A binder for this phage protein faces a chemically mixed surface. Its strands and loops set greasy leucine and methionine beside acidic glutamates, along with tyrosine and histidine rings that can either pack or form hydrogen bonds. Which side chains should a helical minibinder offer in return? The structures and the changes in binding that follow are all computed, not measured.

Target sequence: MSNIDKQALTKVYVTKYALTEGPFSIDAEILYEGLMAVYSVNGYLNHVHGKDFWLTEQEALADCERRRQAKIKSLEKQKSKLEKMTFAIKEVLS

Starting binder: SSIRADARRLKREARGGPLTDELFEQLIRIVKKFLRQQGVSEEDRDKVAGFMRSQSAAEKVLLFDTFLDAMIKEDPAFAFRLSMALLRGAERQ

Co-folded model of the target and the binder:
């Protein structure tokens, strides 16, 4: 019973939270032809899919860099928008 | 309505509660609509639906969250790949 119910675990590298908590490795069950990974943390099931996990450290670190650069680019746009912002005080009639 | 709009509505409806059979059937309808738009035959769409229904309760939650995330983010390639993995799973049963 227990041996038949054992799930094969594969080490995966999770990048979903790279820019907040950092990337990490964990043993996970791979489902649906490698499209999803399921793992447990403190008894709670978690899952990741798509480009949120990787089978190699090299791929995961490359994804962390992609996420960093995308975030920096987004922040640069936001900075530019704020620099170009102008203000005119509107009268609110009561 | 678009697949993304349907997925967003279903996600809002499911917020804060357990995954009911009715909610999961709504997901199946959206997946079948998506697959029809991708040119998948009615027979194969029905196989995917049947396999989704046969999954465990835990697996259904995973499928629900994953399909909705993919459809809301407009990642049709991933949603299609997942559907084809499910179809191949159905054919291996």
């Amino acid at each position: 019973m227990s041996n038949i119910d054992k799930q094969a675990l594969t080490k995966v590298y999770v990048t979903k939270y790279a820019l907040t908590e950092g990337p990490f490795s964990i043993d996970a069950e791979i489902l649906y032809e490698g499209l999803m990974a399921v793992y447990s943390v403190n008894g709670y099931l978690n899952h990741v899919h798509g480009k949120d996990f990787w089978l190699t450290e090299q791929e995961a670190l490359a994804d962390c860099e992609r996420r960093r650069q995308a975030k920096i680019k987004s922040l640069e746009k936001q900075k530019s928008k704020l620099e170009k912002m102008t203000f005119a005080i509107k009268e609110v009639l009561s | 309505s678009s697949i993304r709009a349907d997925a967003r509505r279903l996600k809002r409806e499911a917020r804060g509660g357990p995954l009911t059979d009715e909610l999961f059937e709504q997901l199946i309808r959206i997946v079948k609509k998506f697959l029809r738009q991708q040119g998948v035959s009615e027979e194969d769409r029905d196989k995917v639906a049947g396999f989704m229904r046969s999954q465990s309760a835990a697996e259904k939650v995973l499928l629900f969250d994953t399909f909705l995330d993919a459809m809301i983010k407009e990642d049709p390639a991933f949603a299609f790949r997942l559907s084809m993995a499910l179809l191949r799973g159905a054919e291996r049963q």

The binder meets the target mainly through helices 4 and 5. Each round makes one or more swaps in the parent, the best binder so far.

## Round 1: Phe51, Asp65 and Leu86

Does a variant with Phe51Tyr, Asp65Leu and Leu86Tyr lose affinity for the target?

Result: Yes, predicted affinity falls sharply. In the parent, Phe51 on helix 3 grazes the target's Tyr32, Leu86 on helix 5 rests against that ring, and Asp65 on helix 4 meets the target's His47. The variant cannot be placed reliably on the target, and no single swap can be blamed.

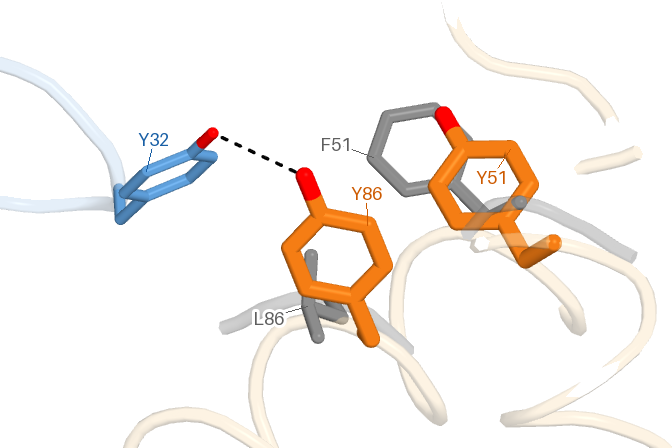
Leu86Tyr and Phe51Tyr near the target's Tyr32, with old side chains in gray, new ones in orange and target residues in blue. Here and below, any dashes link polar atoms that lie close in one sampled model; only those that persist from model to model count as bonds in the text.

## Round 2: Leu86

Is Leu86Glu likely to harm binding?

Result: Yes, the predicted harm is severe, and no convincing complex emerges. Glutamate puts a charge where leucine covers the target's Tyr32, probably a costly trade because a carboxylate resists being shielded from water.

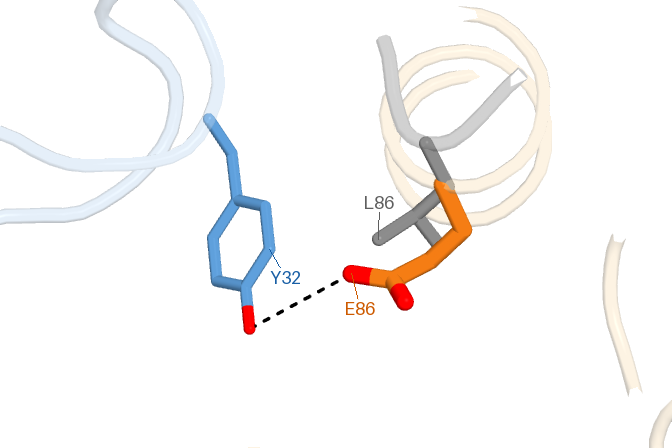
Leu86Glu beside the target's Tyr32.

## Round 3: Arg81

Does the Arg81Ser variant hold onto the target as well as before?

Result: Yes, about as well in the prediction. Serine keeps this helix 5 position in contact with the target's Leu35, suggesting that arginine's length and charge add little. With no gain, the parent keeps Arg81.

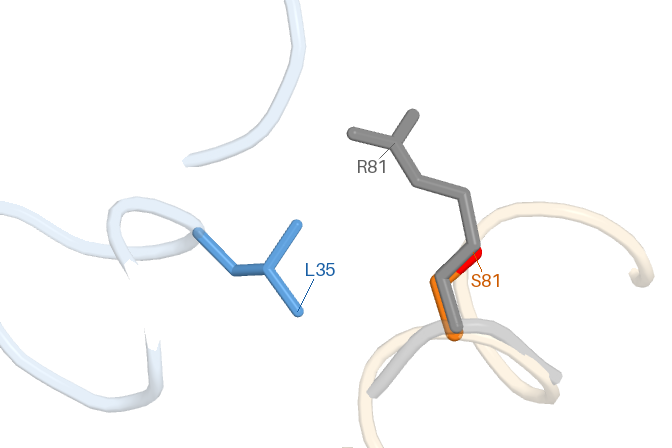
Arg81Ser next to the target's Leu35.

## Round 4: Phe78

Does Phe78Arg cost the binder affinity?

Result: Yes, the computed loss is large. From helix 5, phenylalanine lies against the target's Leu35, His49 and Gly50, whereas the arginine variant finds no dependable fit. A flexible, charged chain is apparently a poor substitute for a broad nonpolar ring.

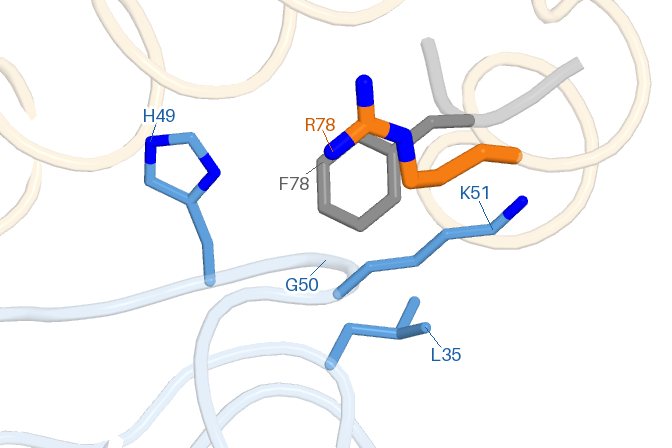
Phe78Arg among the target's Leu35, His49, Gly50 and Lys51.

## Round 5: Glu59, Leu82 and Ala85

Are Glu59Val, Leu82Tyr and Ala85Lys together likely to be harmful?

Result: Yes, they are predicted to be very harmful. The parent's Glu59, on helix 4, only brushes the target's Tyr32. On helix 5, Leu82 contacts the target's Tyr32 and Leu35, and Ala85 its Tyr32 and Glu33. The two larger replacements may crowd this patch, but the variant's placement is too uncertain to tell.

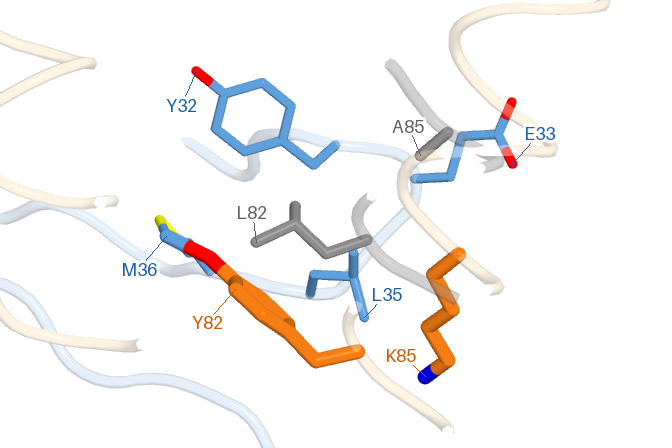
Leu82Tyr and Ala85Lys with the target's Tyr32, Glu33, Leu35 and Met36.

## Round 6: Arg88

With Arg88Gly, does the binder hold on as well as the parent?

Result: No, it is expected to hold on less well. Arg88 on helix 5 lies against the target's Glu33 and forms a salt bridge with it, while glycine makes no lasting contact. Losing that charge pair is the likely cause, though glycine may also loosen the helix.

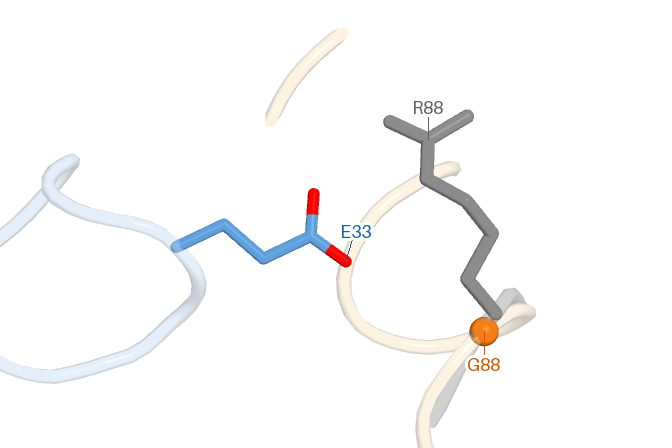
Arg88Gly opposite the target's Glu33.

## Round 7: Leu62

Does the Leu62Ala variant lose affinity?

Result: No, it gains predicted affinity and becomes the parent. Leucine at this helix 4 position touches the target's Met36 and His47, and alanine keeps only His47. Yet the binder's Asp65 now hydrogen bonds to His47, and its Leu82 reaches Met36. The smaller side chain seems to let its neighbours settle closer. One possible price is that the binder's Glu59 now sits near the target's Glu29, another negative charge.

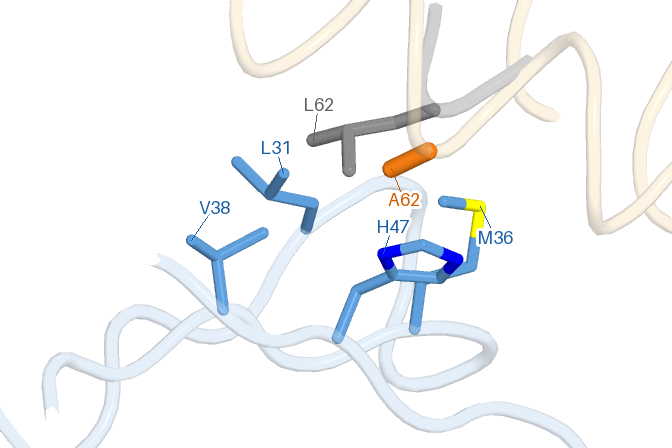
Leu62Ala with the target's Leu31, Met36, Val38 and His47.

## Round 8: Gln55

Is Gln55Phe likely to damage binding?

Result: Yes, modelled binding suffers badly. Gln55, in the loop before helix 4, both touches the target's Tyr32 and hydrogen bonds to it. Phenylalanine is bulkier and cannot supply that bond, which may be why no credible bound arrangement appears.

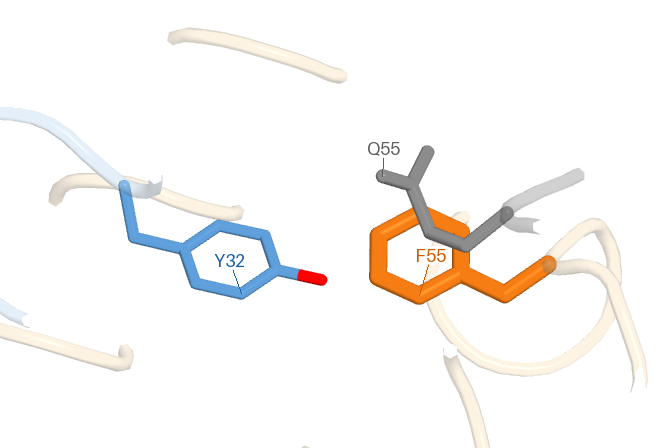
Gln55Phe beside the target's Tyr32.

## Round 9: Ala62

Does the Ala62Gln variant keep the parent's grip?

Result: No, its predicted grip is weaker. Glutamine reaches the target's Met36 and Val38 as well as His47. However, the binder's Asp65 loses its hydrogen bond to His47, and its Gln55 no longer packs against the target's Tyr32. Like leucine, glutamine may prop the surfaces apart, so more contact at one position need not mean a better fit.

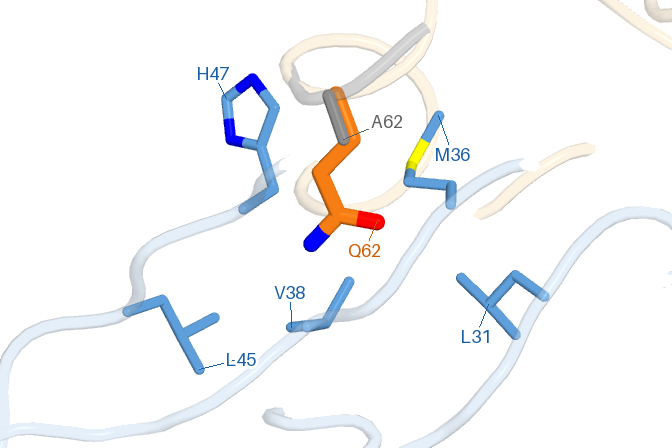
Ala62Gln with the target's Leu31, Met36, Val38, Leu45 and His47.

## Round 10: Thr66

Is affinity lost with Thr66Phe?

Result: Yes, computed affinity drops. On helix 4, the ring keeps threonine's contacts with the target's Met36 and His49 and adds Leu35. The binder's Glu59 and Ala62 also pick up the target's Leu31 and Met36, respectively. But the binder's Phe78 leaves the target's Leu35 and Gly50 for Lys51, and the binder's Leu82 loses Met36. The new ring appears to displace neighbours that already fit well.

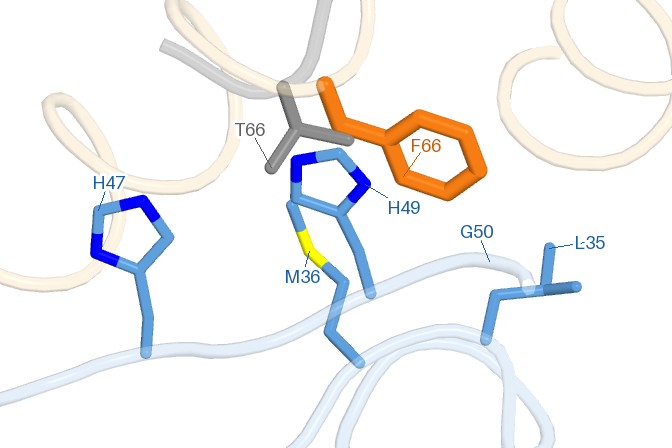
Thr66Phe among the target's Leu35, Met36, His47, His49 and Gly50.

## Round 11: Lys11

Is Lys11Arg likely to be harmful to binding?

Result: No, it is predicted to be neutral. The swap preserves a positive charge on helix 1, where neither side chain keeps in touch with the target. The parent retains lysine.

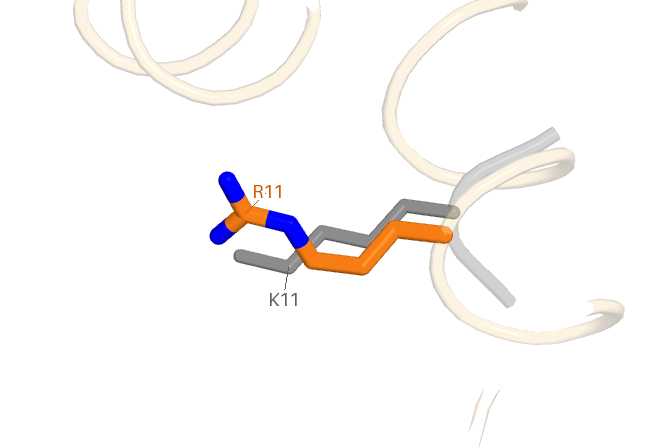
Lys11Arg, with no target residue close enough to draw.

## Round 12: Gln55, Arg81 and Ala85

Does a binder carrying Gln55Trp, Arg81Ile and Ala85Tyr still hold on as well?

Result: No, it is expected to hold on far less well, and its position on the target is uncertain. Tryptophan removes the amide that bonds to the target's Tyr32, isoleucine replaces the arginine against its Leu35, and tyrosine adds bulk where alanine meets its Tyr32 and Glu33. Round 8 makes position 55 a suspect, but these effects cannot be separated.

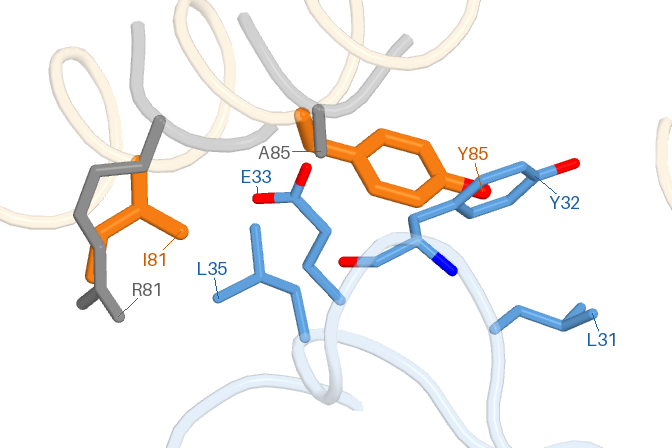
Ala85Tyr and Arg81Ile, with the variant laid onto the parent's pose, near the target's Leu31, Tyr32, Glu33 and Leu35.

## Round 13: Gln55

Does the Gln55Leu variant give up affinity?

Result: Yes, the predicted loss is large. Leucine is close to glutamine in size, yet it only skims the target's Tyr32 and offers no hydrogen bond. The binder's Asp65 also loses its bond to the target's His47, and its Leu82 slips off the target's Met36. The binder's Glu59 moves away from the target's Glu29, but any relief seems too small to compensate.

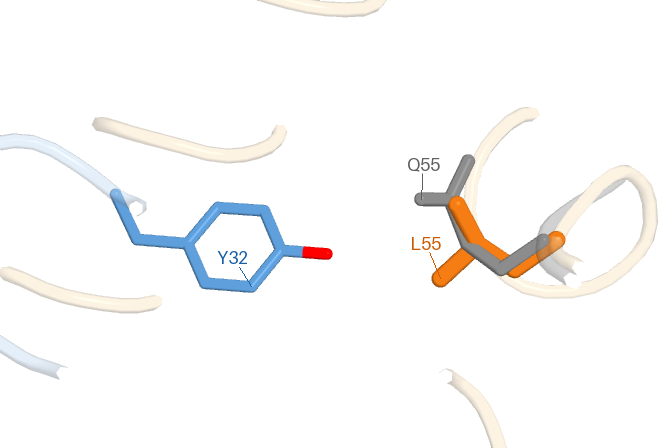
Gln55Leu near the target's Tyr32, with the parent laid onto the new pose.

## Round 14: Glu59

Is Glu59His likely to hurt binding?

Result: No, it is predicted to help, and it is carried forward. Where glutamate faces the like charge of the target's Glu29, histidine hydrogen bonds to that residue and leans against the target's Leu31. The gain plausibly comes from turning a repulsion into an attraction while adding some packing.

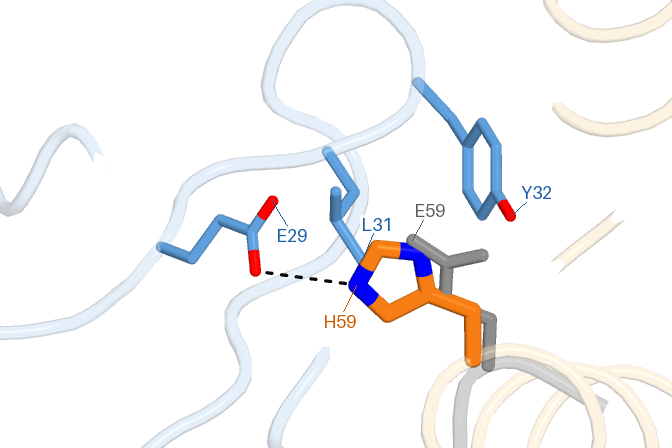
Glu59His with the target's Glu29, Leu31 and Tyr32.

## Round 15: Gln55

Does the Gln55Met variant hold on as well as this new parent?

Result: No, its modelled hold is much weaker. Methionine still lies against the target's Tyr32, but without the hydrogen bond. The binder's His59 also loses its bond to the target's Glu29, and its Leu82 parts from the target's Met36. Packing alone is apparently not enough here, which points to glutamine's amide as an anchor.

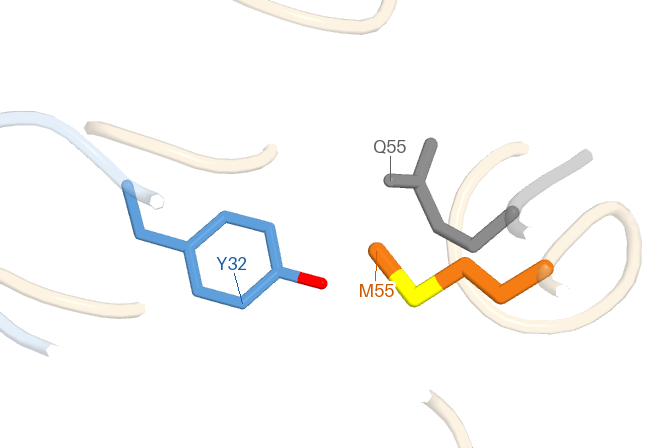
Gln55Met beside the target's Tyr32.

## Round 16: Glu43, Ala70 and Pro76

Do Glu43Ser, Ala70Val and Pro76Phe together reduce affinity?

Result: No, predicted affinity rises, and all three swaps join the parent. Val70 on helix 4 just reaches the target's His49, which alanine does not. Position 43 on helix 3 and position 76 on helix 5 make no sustained target contact before or after. The contacts do not explain the gain, and no one swap can claim it.

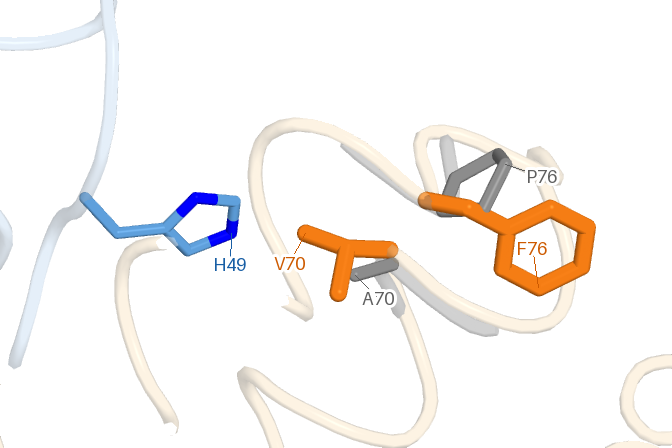
Ala70Val and Pro76Phe with the target's His49.

## Round 17: Val70

Is Val70Phe likely to harm binding?

Result: Yes, computed binding weakens, so valine stays. Phenylalanine turns a glancing touch on the target's His49 into full contact, but the binder's Phe78 loses its own contact with that histidine. As in round 10, an added ring seems to compete with Phe78.

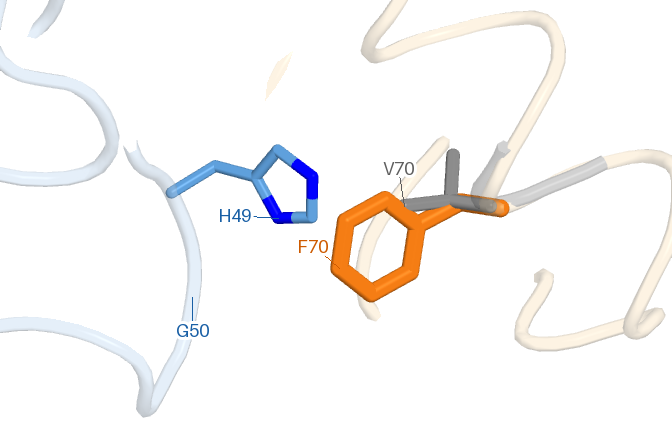
Val70Phe near the target's His49 and Gly50.

## What the target wants

The best design in the series carries Glu43Ser, Glu59His, Leu62Ala, Ala70Val and Pro76Phe. It is predicted to bind far better than the start, with a confidently modelled interface.

Final binder: SSIRADARRLKREARGGPLTDELFEQLIRIVKKFLRQQGVSESDRDKVAGFMRSQSAAHKVALFDTFLDVMIKEDFAFAFRLSMALLRGAERQ

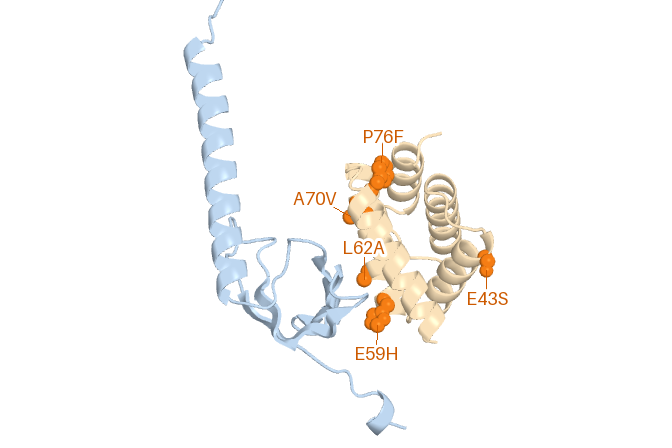
The whole final complex, with the target in pale blue, the binder in pale orange and the side chains that differ from the start as orange spheres.

The predictions favor a binder that surrounds the target's Tyr32, with a hydrogen bond from Gln55 and nonpolar packing from Leu63, Leu82, Ala85 and Leu86. They also favor an undisturbed Phe78 ring across the target's Leu35, His49 and Gly50. The target's acids call for complementary partners, His59 for its Glu29 and Arg88 for its Glu33. Along helix 4, modest side chains do best: alanine at 62, threonine at 66 and valine rather than phenylalanine at 70, while Asp65 and Asp69 hydrogen bond to the target's His47 and His49. Binder positions 11 and 81 tolerate the single swaps tried.

The predictions argue against a nonpolar residue at 55, a charge at 78 or 86, an acid facing the target's Glu29, and extra bulk that wins contacts at its neighbours' expense.